# Mutating a minibinder against a Gemella haemolysans hydrolase

The target is a YqiA/YcfP family alpha/beta fold hydrolase from Gemella haemolysans.

Target sequence: MNNNTLYASDLTYEFEKARINGATDDNIIKNAEDIQGKELPEGLEYLKDFYDKDTGSSGTAFKDKDTGEVILAYTGTNPNNDKWNDAVKTDIGRIALGLGDGHVDPARKFYEEIRAEYGDDIILTGHSLGGNLAQWIALHYNVQKTIVYNPAP

Starting minibinder: QFEFTEEVLAFAEELAFEVIKSNDGFGDENSSITYSYEPTDDGIEVMIHVTNEDGETLSLEIYADEGTGTMEVIFYRNDEFTFEIIFILEQ

Predicted structure:
Amino acid sequence: MNNNTLYASDLTYEFEKARINGATDDNIIKNAEDIQGKELPEGLEYLKDFYDKDTGSSGTAFKDKDTGEVILAYTGTNPNNDKWNDAVKTDIGRIALGLGDGHVDPARKFYEEIRAEYGDDIILTGHSLGGNLAQWIALHYNVQKTIVYNPAP
Amino acid sequence: QFEFTEEVLAFAEELAFEVIKSNDGFGDENSSITYSYEPTDDGIEVMIHVTNEDGETLSLEIYADEGTGTMEVIFYRNDEFTFEIIFILEQ
């Protein structure tokens, strides 16, 4: 049973932390592994990641070595205070209504970059708000398969 | 369970609205929408059909299983598969 989408959806948070801590392209994998406390799963090969400082949006692309597909895992944003519920409702509503959103632009650009570089054989995934971003991309690009873990309300 | 079914139906309506907005030619108020659903042993199946004035269709099939904590949503355009989203309520 292939759990690589679950692993990718968890790992993208470690890559985000690595970038927040100042990791560079040369050491991003090592920093993510250090934060996780173990090596990446053998079934996943890191390809590329993004972290957008303006929105806090991030995501990581992996090669699924078992299937040959690209797994694109989105890490949502992490609002910091009492406005979390209001922010979630606003983001979901804007995503649901197709209105422009600062969180969506970086995620959309990353998807297009990955598709251009690695082809169309992409599976999207993410936890919670990252799952909402994956869902938005799936709906607007008709991405063949998306797996959303613990979706936000 | 009754609460689970209500949540799936509410989600299905919201998702149908987004799919209509994301597909050219279906954002018209004149598009017709029909809903049907059928309880299953472990959850619910929901069918949503959207037909526009030109006779084109968008369809969503939703298979929600409370026992496994999963909801599979399958999208069709003119009766042909386009994509799927699988929601997993883990923990």

All structures and binding effects described here come from computational predictions rather than measurements.

## Trial 1: Phe17→Val + Glu18→Gly + Ile86→Val + Glu90→Gln

The Phe17→Val + Glu18→Gly + Ile86→Val + Glu90→Gln substitutions reduce predicted affinity, so the starting design remains the reference, the best binder so far. Val86 keeps the backbone hydrogen bonds to target Thr146 and Val148, and Gln90 gains one to target Asn150. Position 17 makes no lasting contact either way, but Gly18 gives up packing against target Leu97. Glycine also tends to destabilize helices, making it a plausible but unproven culprit.

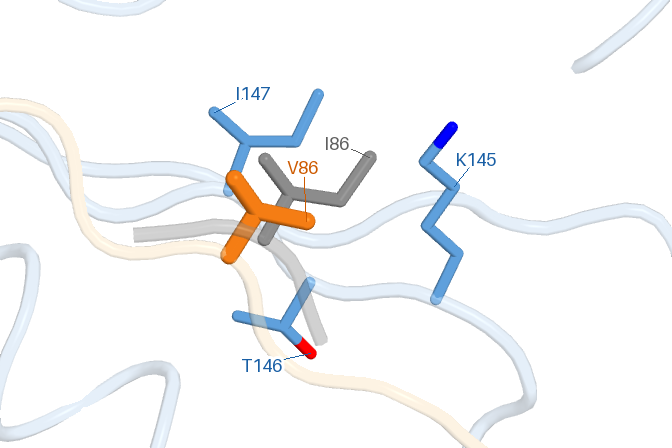
Ile86→Val, with the old side chain in gray, the new one in orange, and target Lys145, Thr146 and Ile147 in blue. In every panel, a dashed line is a polar contact in that particular model; the text counts only contacts that most of the models share.

## Trial 2: Phe75→Tyr + Phe83→Pro

Phe75→Tyr + Phe83→Pro is expected to weaken binding greatly and is dropped. Both phenylalanines rest against target Leu139 in the reference, with Phe83 also meeting target Asn142 and Gln144. The variant cannot be placed reliably on the target. Proline lacks an amide hydrogen and fits beta strands poorly, so it may distort the binder strand that pairs with the target.

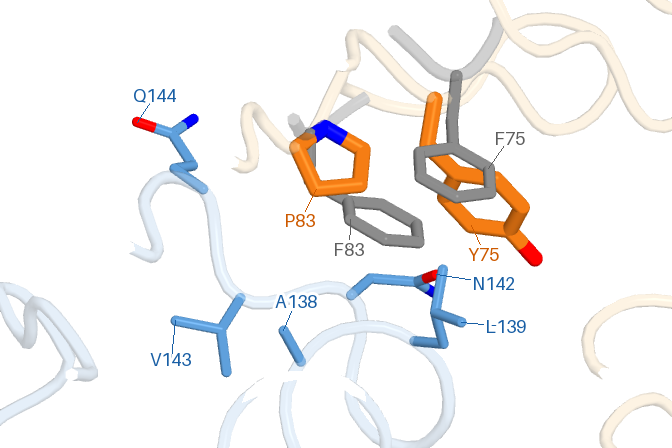
Phe75→Tyr + Phe83→Pro, with target Leu139, Asn142 and Gln144.

## Trial 3: Glu18→Gln

With Glu18→Gln, the binder is predicted to hold about as tightly as the reference, which stays. This helix position trades packing on target Leu97 for a glancing contact with target Gly93. Neither that packing nor the negative charge seems essential, so losing them probably does not explain trial 1.

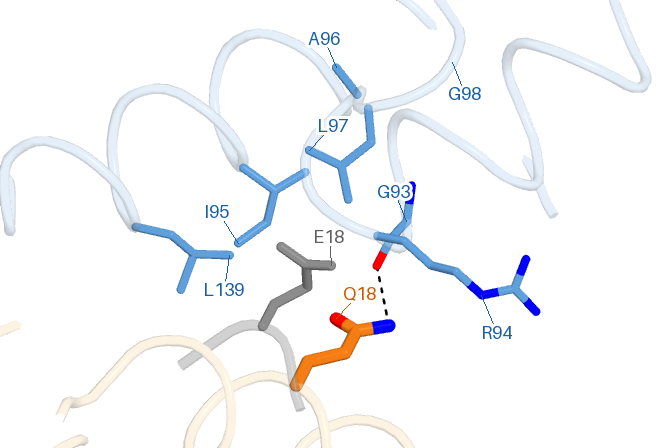
Glu18→Gln, with target Gly93 through Gly98 and Leu139.

## Trial 4: Ser22→Asp + Glu84→Trp

The Ser22→Asp + Glu84→Trp substitutions sharply reduce predicted affinity and are discarded. In the reference, Ser22 grazes target His140, while Glu84 lies against target Lys145 and pairs its backbone with target Gln144 and Thr146. No trustworthy complex emerges for the variant. A charge crowded against the target or a bulky ring on the pairing strand could be responsible.

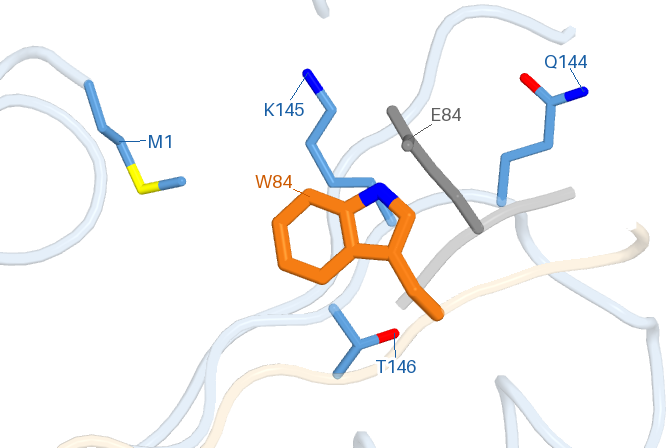
Glu84→Trp, with target Met1, Gln144, Lys145 and Thr146.

## Trial 5: Phe83→Tyr + Glu90→Arg

Phe83→Tyr + Glu90→Arg is expected to weaken binding, so the reference stands. Tyr83 meets target Leu139, Asn142 and Gln144 just as phenylalanine does, and Arg90, like glutamate, only brushes target Asn150. Binder Glu14 even gains contact with target Gly93. These contacts do not explain the loss.

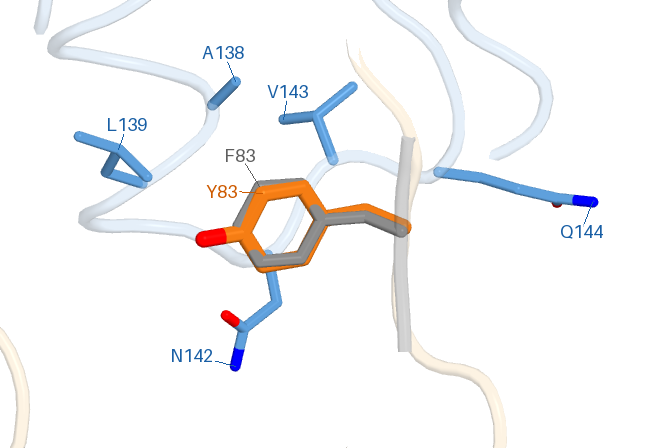
Phe83→Tyr, with target Leu139, Asn142 and Gln144.

## Trial 6: Phe81→Leu + Glu84→Ser

Phe81→Leu + Glu84→Ser gives a binder modelled as far looser than the reference, and is not kept. Phe81 originally just skims target Gln144, while Glu84 pairs with the target strand and leans on its Lys145. The variant has no dependable bound structure. Serine may be too short to support that packing, although the loss of the ring at 81 could also matter.

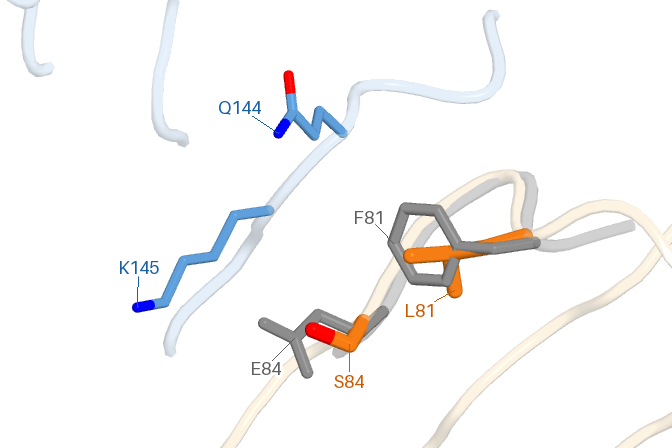
Phe81→Leu + Glu84→Ser overlaid on the reference's pose, with target Gln144 and Lys145.

## Trial 7: Leu15→Lys + Glu18→Leu

The Leu15→Lys + Glu18→Leu substitutions are roughly neutral for predicted affinity, and the reference stays. Lys15 exchanges leucine's contact with target Leu139 for packing and hydrogen bonding with target Gln135. Position 18 shifts from target Leu97 to Trp136, and binder Ile85 loses target Ala138. The gains and losses may cancel.

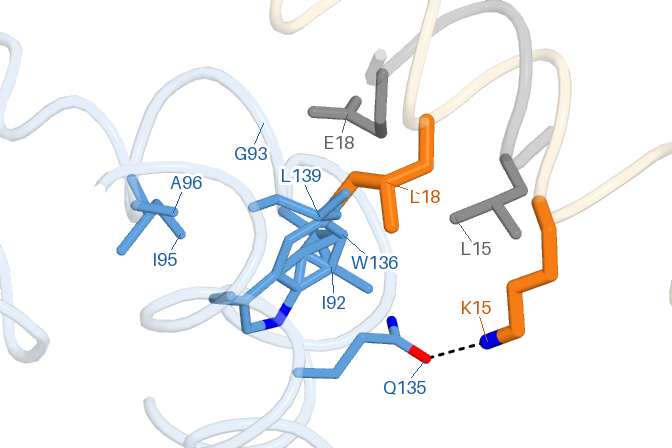
Leu15→Lys + Glu18→Leu, with target Gln135, Trp136 and Leu139.

## Trial 8: Glu14→His + Glu90→Thr

Glu14→His + Glu90→Thr is expected to leave binding much as it is, and is not adopted. Helix position 14 has no consistent target contact with either side chain, and loop position 90 still only grazes target Asn150. Such peripheral positions plausibly have little to gain or lose.

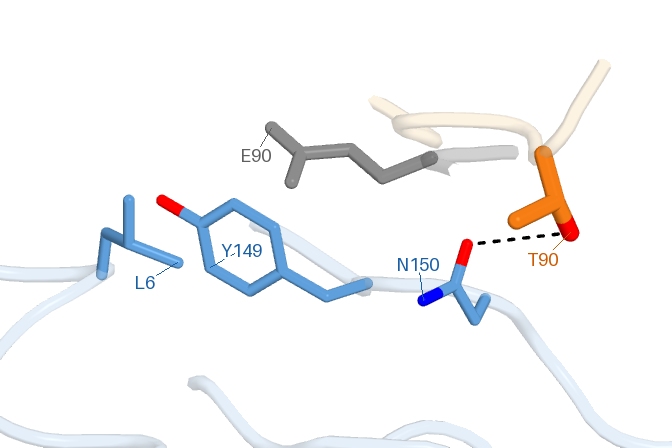
Glu90→Thr, with target Leu6, Tyr149 and Asn150.

## Trial 9: Lys21→Glu

Lys21→Glu yields a binder predicted to be tighter, and it becomes the reference. Neither side chain at this helix position holds a contact with the target, but nearby binder Glu18 gains packing on target Leu139. The benefit therefore looks indirect: reversing the charge may alter longer-range electrostatics or how the helix settles.

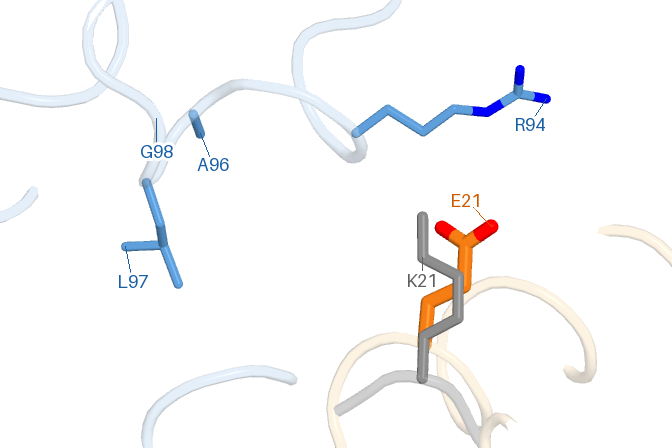
Lys21→Glu, with target Arg94, Ala96, Leu97 and Gly98.

## Trial 10: Glu18→Phe + Phe87→Tyr

The Glu18→Phe + Phe87→Tyr substitutions enhance predicted affinity and are carried forward. Phe18 loses glutamate's hydrogen bond to target Gln135, keeps target Leu139 and adds target Ala96. On the pairing strand, Tyr87 still lies against target Gln135 and Val148, loses target Pro151 in this model, and hydrogen bonds to Gln135.

Binder Ile85 also reaches target Leu139, while binder Glu14 comes up against the like-charged target Asp91. Tyrosine's ring and hydroxyl seem suited to a partly polar patch, though either mutation could supply the gain.

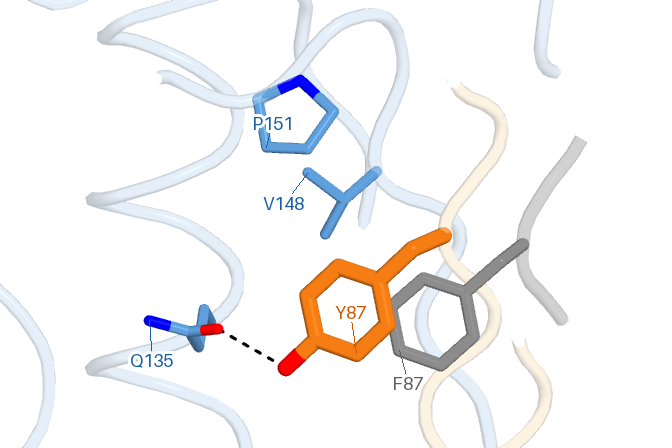
Phe87→Tyr, with target Gln135, Val148 and Pro151.

## Trial 11: Phe18→Gln + Thr70→Ile + Ile88→Tyr + Glu90→Asn

Phe18→Gln + Thr70→Ile + Ile88→Tyr + Glu90→Asn is expected to improve binding, and all four enter the reference. Gln18 swaps the ring's packing for a hydrogen bond to target Gln135. Tyr88 preserves backbone pairing with target Val148 and Asn150 and covers target Ile147 as well as Tyr149.

Position 70 stays off the interface, and Asn90 loses a backbone hydrogen bond to target Asn150 here. Binder Ser22 settles onto target Leu139 and His140, and binder Glu14 leaves target Asp91. Broader packing and relieved repulsion may both help, but no single mutation can be credited.

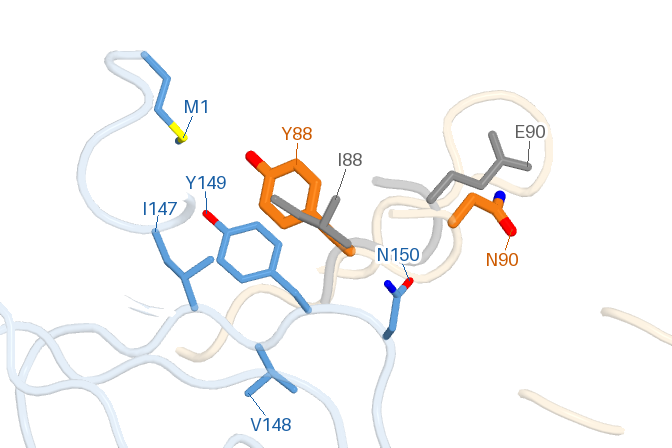
Ile88→Tyr + Glu90→Asn, with target Met1 and Ile147 through Asn150.

## Trial 12: Glu14→Ser + Asn30→Ser

With Glu14→Ser + Asn30→Ser, modelled binding is about as tight as in the reference, which is retained. Ser14 removes a salt bridge that Glu14 makes to target Arg94 in this comparison, suggesting that the bridge is worth little. Loop position 30 has no lasting target contact before or after.

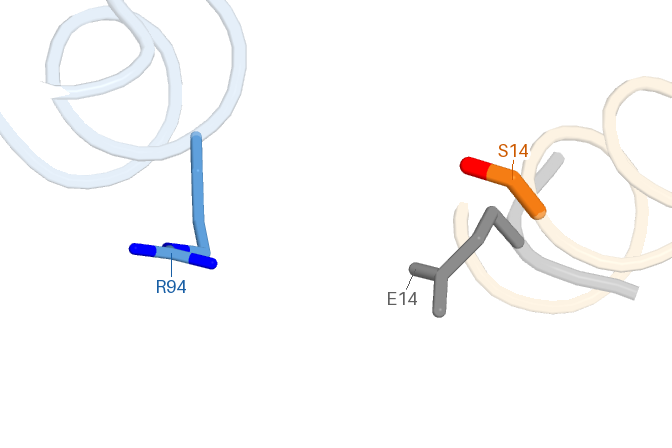
Glu14→Ser, with target Arg94.

## Trial 13: Phe17→Glu + Ser22→Ala

The Phe17→Glu + Ser22→Ala substitutions raise predicted affinity and join the reference. Position 17 remains off the interface, and Ala22 touches target Leu139 and His140 just as serine does, so the contacts offer no clear explanation. Alanine favors helices and may suit the nonpolar leucine better, while glutamate may suit an exposed site.

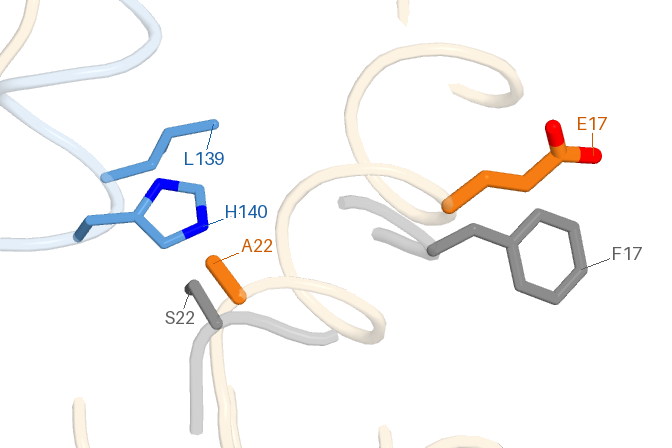
Phe17→Glu + Ser22→Ala, with target Leu139 and His140.

## Trial 14: Asn30→Glu

Asn30→Glu is expected to leave binding about the same and is set aside. Neither loop residue engages the target. Elsewhere, binder Phe4, Glu7 and Phe11 gain packing on target Ile92, while the binder's far end loses contacts with target Asn150 and Pro151, perhaps an even trade.

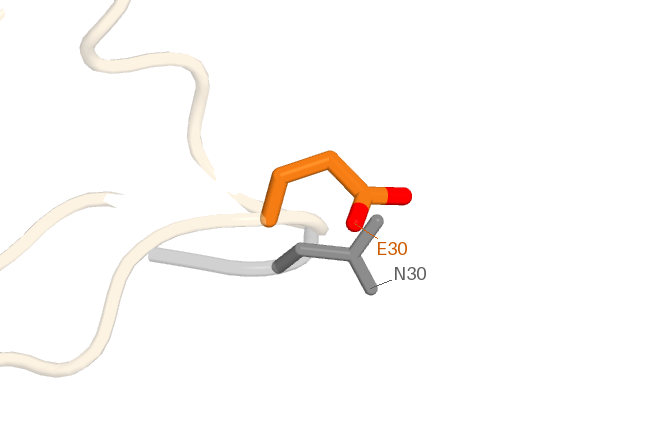
Asn30→Glu, with the old binder laid onto the new pose and no target residue near enough to draw.

## Trial 15: Leu15→Gln

Leu15→Gln produces a binder predicted to be far looser than the reference, so leucine stays. Leucine packs against target Leu139, whereas glutamine scarcely reaches that residue or target Gln135. Uncompensated loss of hydrophobic packing is the likely cause. Lysine in trial 7 also gives up this contact, but it engages target Gln135 and comes with a new leucine at binder position 18.

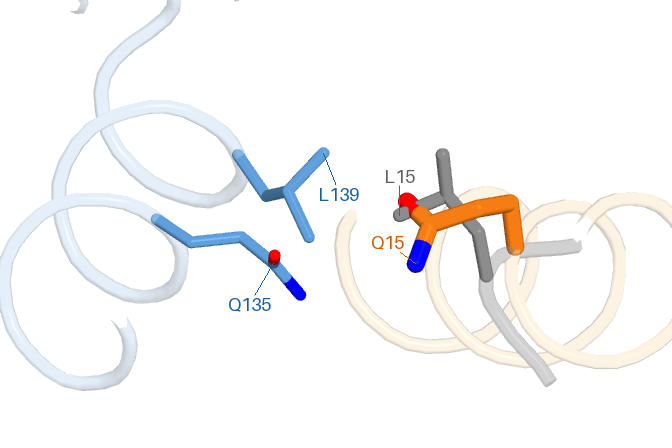
Leu15→Gln, with target Gln135 and Leu139.

## Trial 16: Glu14→Ser + Leu15→Phe

The Glu14→Ser + Leu15→Phe substitutions are about neutral for computed affinity and are not kept. Position 14 has no stable partner in either model, while Phe15 retains target Leu139 and adds target Gln135. Binder Phe81 and Thr82 gain contacts, but binder Gln18 loses its hydrogen bond, and binder Ala22 and Phe75 come off target Leu139. The larger ring seems to fill leucine's role at its neighbors' expense.

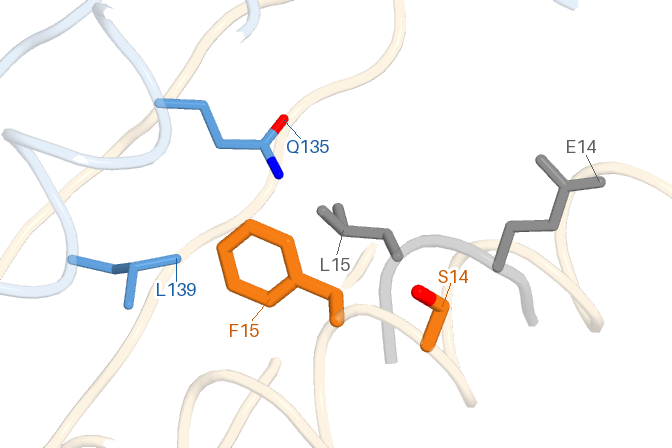
Glu14→Ser + Leu15→Phe, with target Gln135 and Leu139.

## Trial 17: Phe83→Asn

Phe83→Asn is expected to leave binding essentially unchanged, and the reference holds. Phenylalanine spans target Ala138, Leu139, Asn142 and Gln144, of which asparagine keeps only Gln144. Binder Glu84 and Ile85 also shed some packing, while binder Leu15 gains target Gln135. The ring appears dispensable here, so its removal alone is unlikely to explain trial 2.

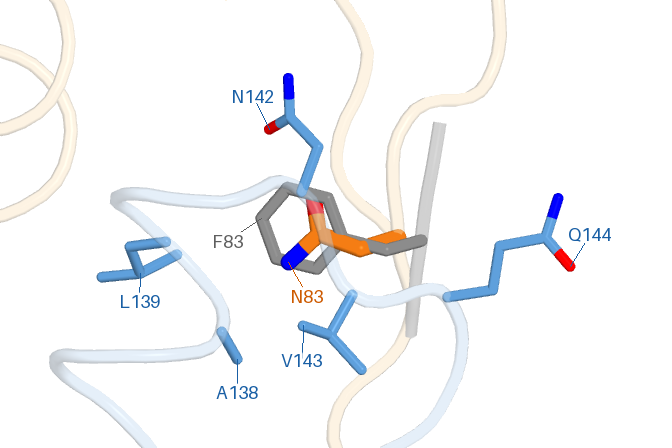
Phe83→Asn, with target Ala138, Leu139, Asn142 and Gln144.

## Trial 18: Glu84→Gln

Glu84→Gln gives a binder predicted to be about as tight as the reference, so glutamate remains. Glutamine preserves both the backbone pairing with target Gln144 and Thr146 and the packing on target Lys145. The negative charge seems unnecessary. If this position contributes to the losses with tryptophan and serine, size or shape is the likelier reason.

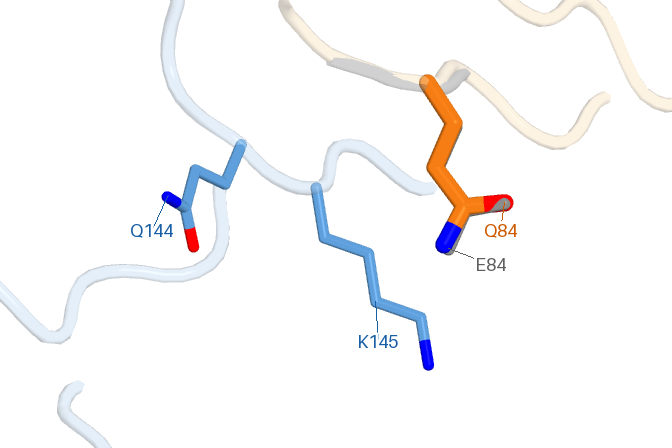
Glu84→Gln, with target Gln144 and Lys145.

## The final design

The best design is the one from trial 13, predicted to bind far better than the start. It carries Phe17→Glu + Glu18→Gln + Lys21→Glu + Ser22→Ala + Thr70→Ile + Phe87→Tyr + Ile88→Tyr + Glu90→Asn, and its interface is modelled with confidence.

Final sequence: QFEFTEEVLAFAEELAEQVIEANDGFGDENSSITYSYEPTDDGIEVMIHVTNEDGETLSLEIYADEGTGIMEVIFYRNDEFTFEIIYYLNQ

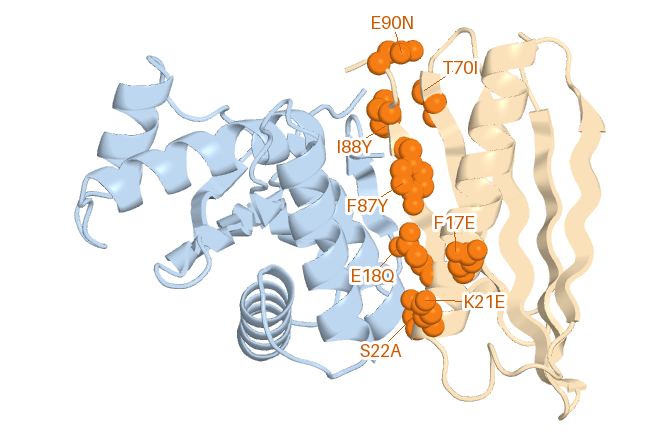
The final complex, with the target in pale blue, the binder in pale orange and the side chains that differ from the start as orange spheres.

## What this target wants from a binder

The predictions favor a binder strand whose positions 84, 86 and 88 pair backbone to backbone with target Gln144 through Asn150. Glutamate and glutamine serve equally at 84, and Ile85 supplies nonpolar packing against target Ala138. The best design has Tyr87 hydrogen bonding to target Gln135 and Tyr88 covering target Ile147 and Tyr149, though each arrives alongside other mutations.

They also favor hydrophobic cover for target Leu139, provided by binder Leu15, Ala22, Phe75 and the more replaceable Phe83. Position 15 gives the clearest lesson: leucine or phenylalanine fits, while glutamine is very costly. Binder Gln18 offers target Gln135 a polar partner, and glutamate is preferred to lysine at 21 even without direct contact.

The predictions caution against proline in the pairing strand, glycine at 18, aspartate at 22, and tryptophan or serine at 84, although each is tested only in combination. The changes tried at positions 14 and 30 make little predicted difference.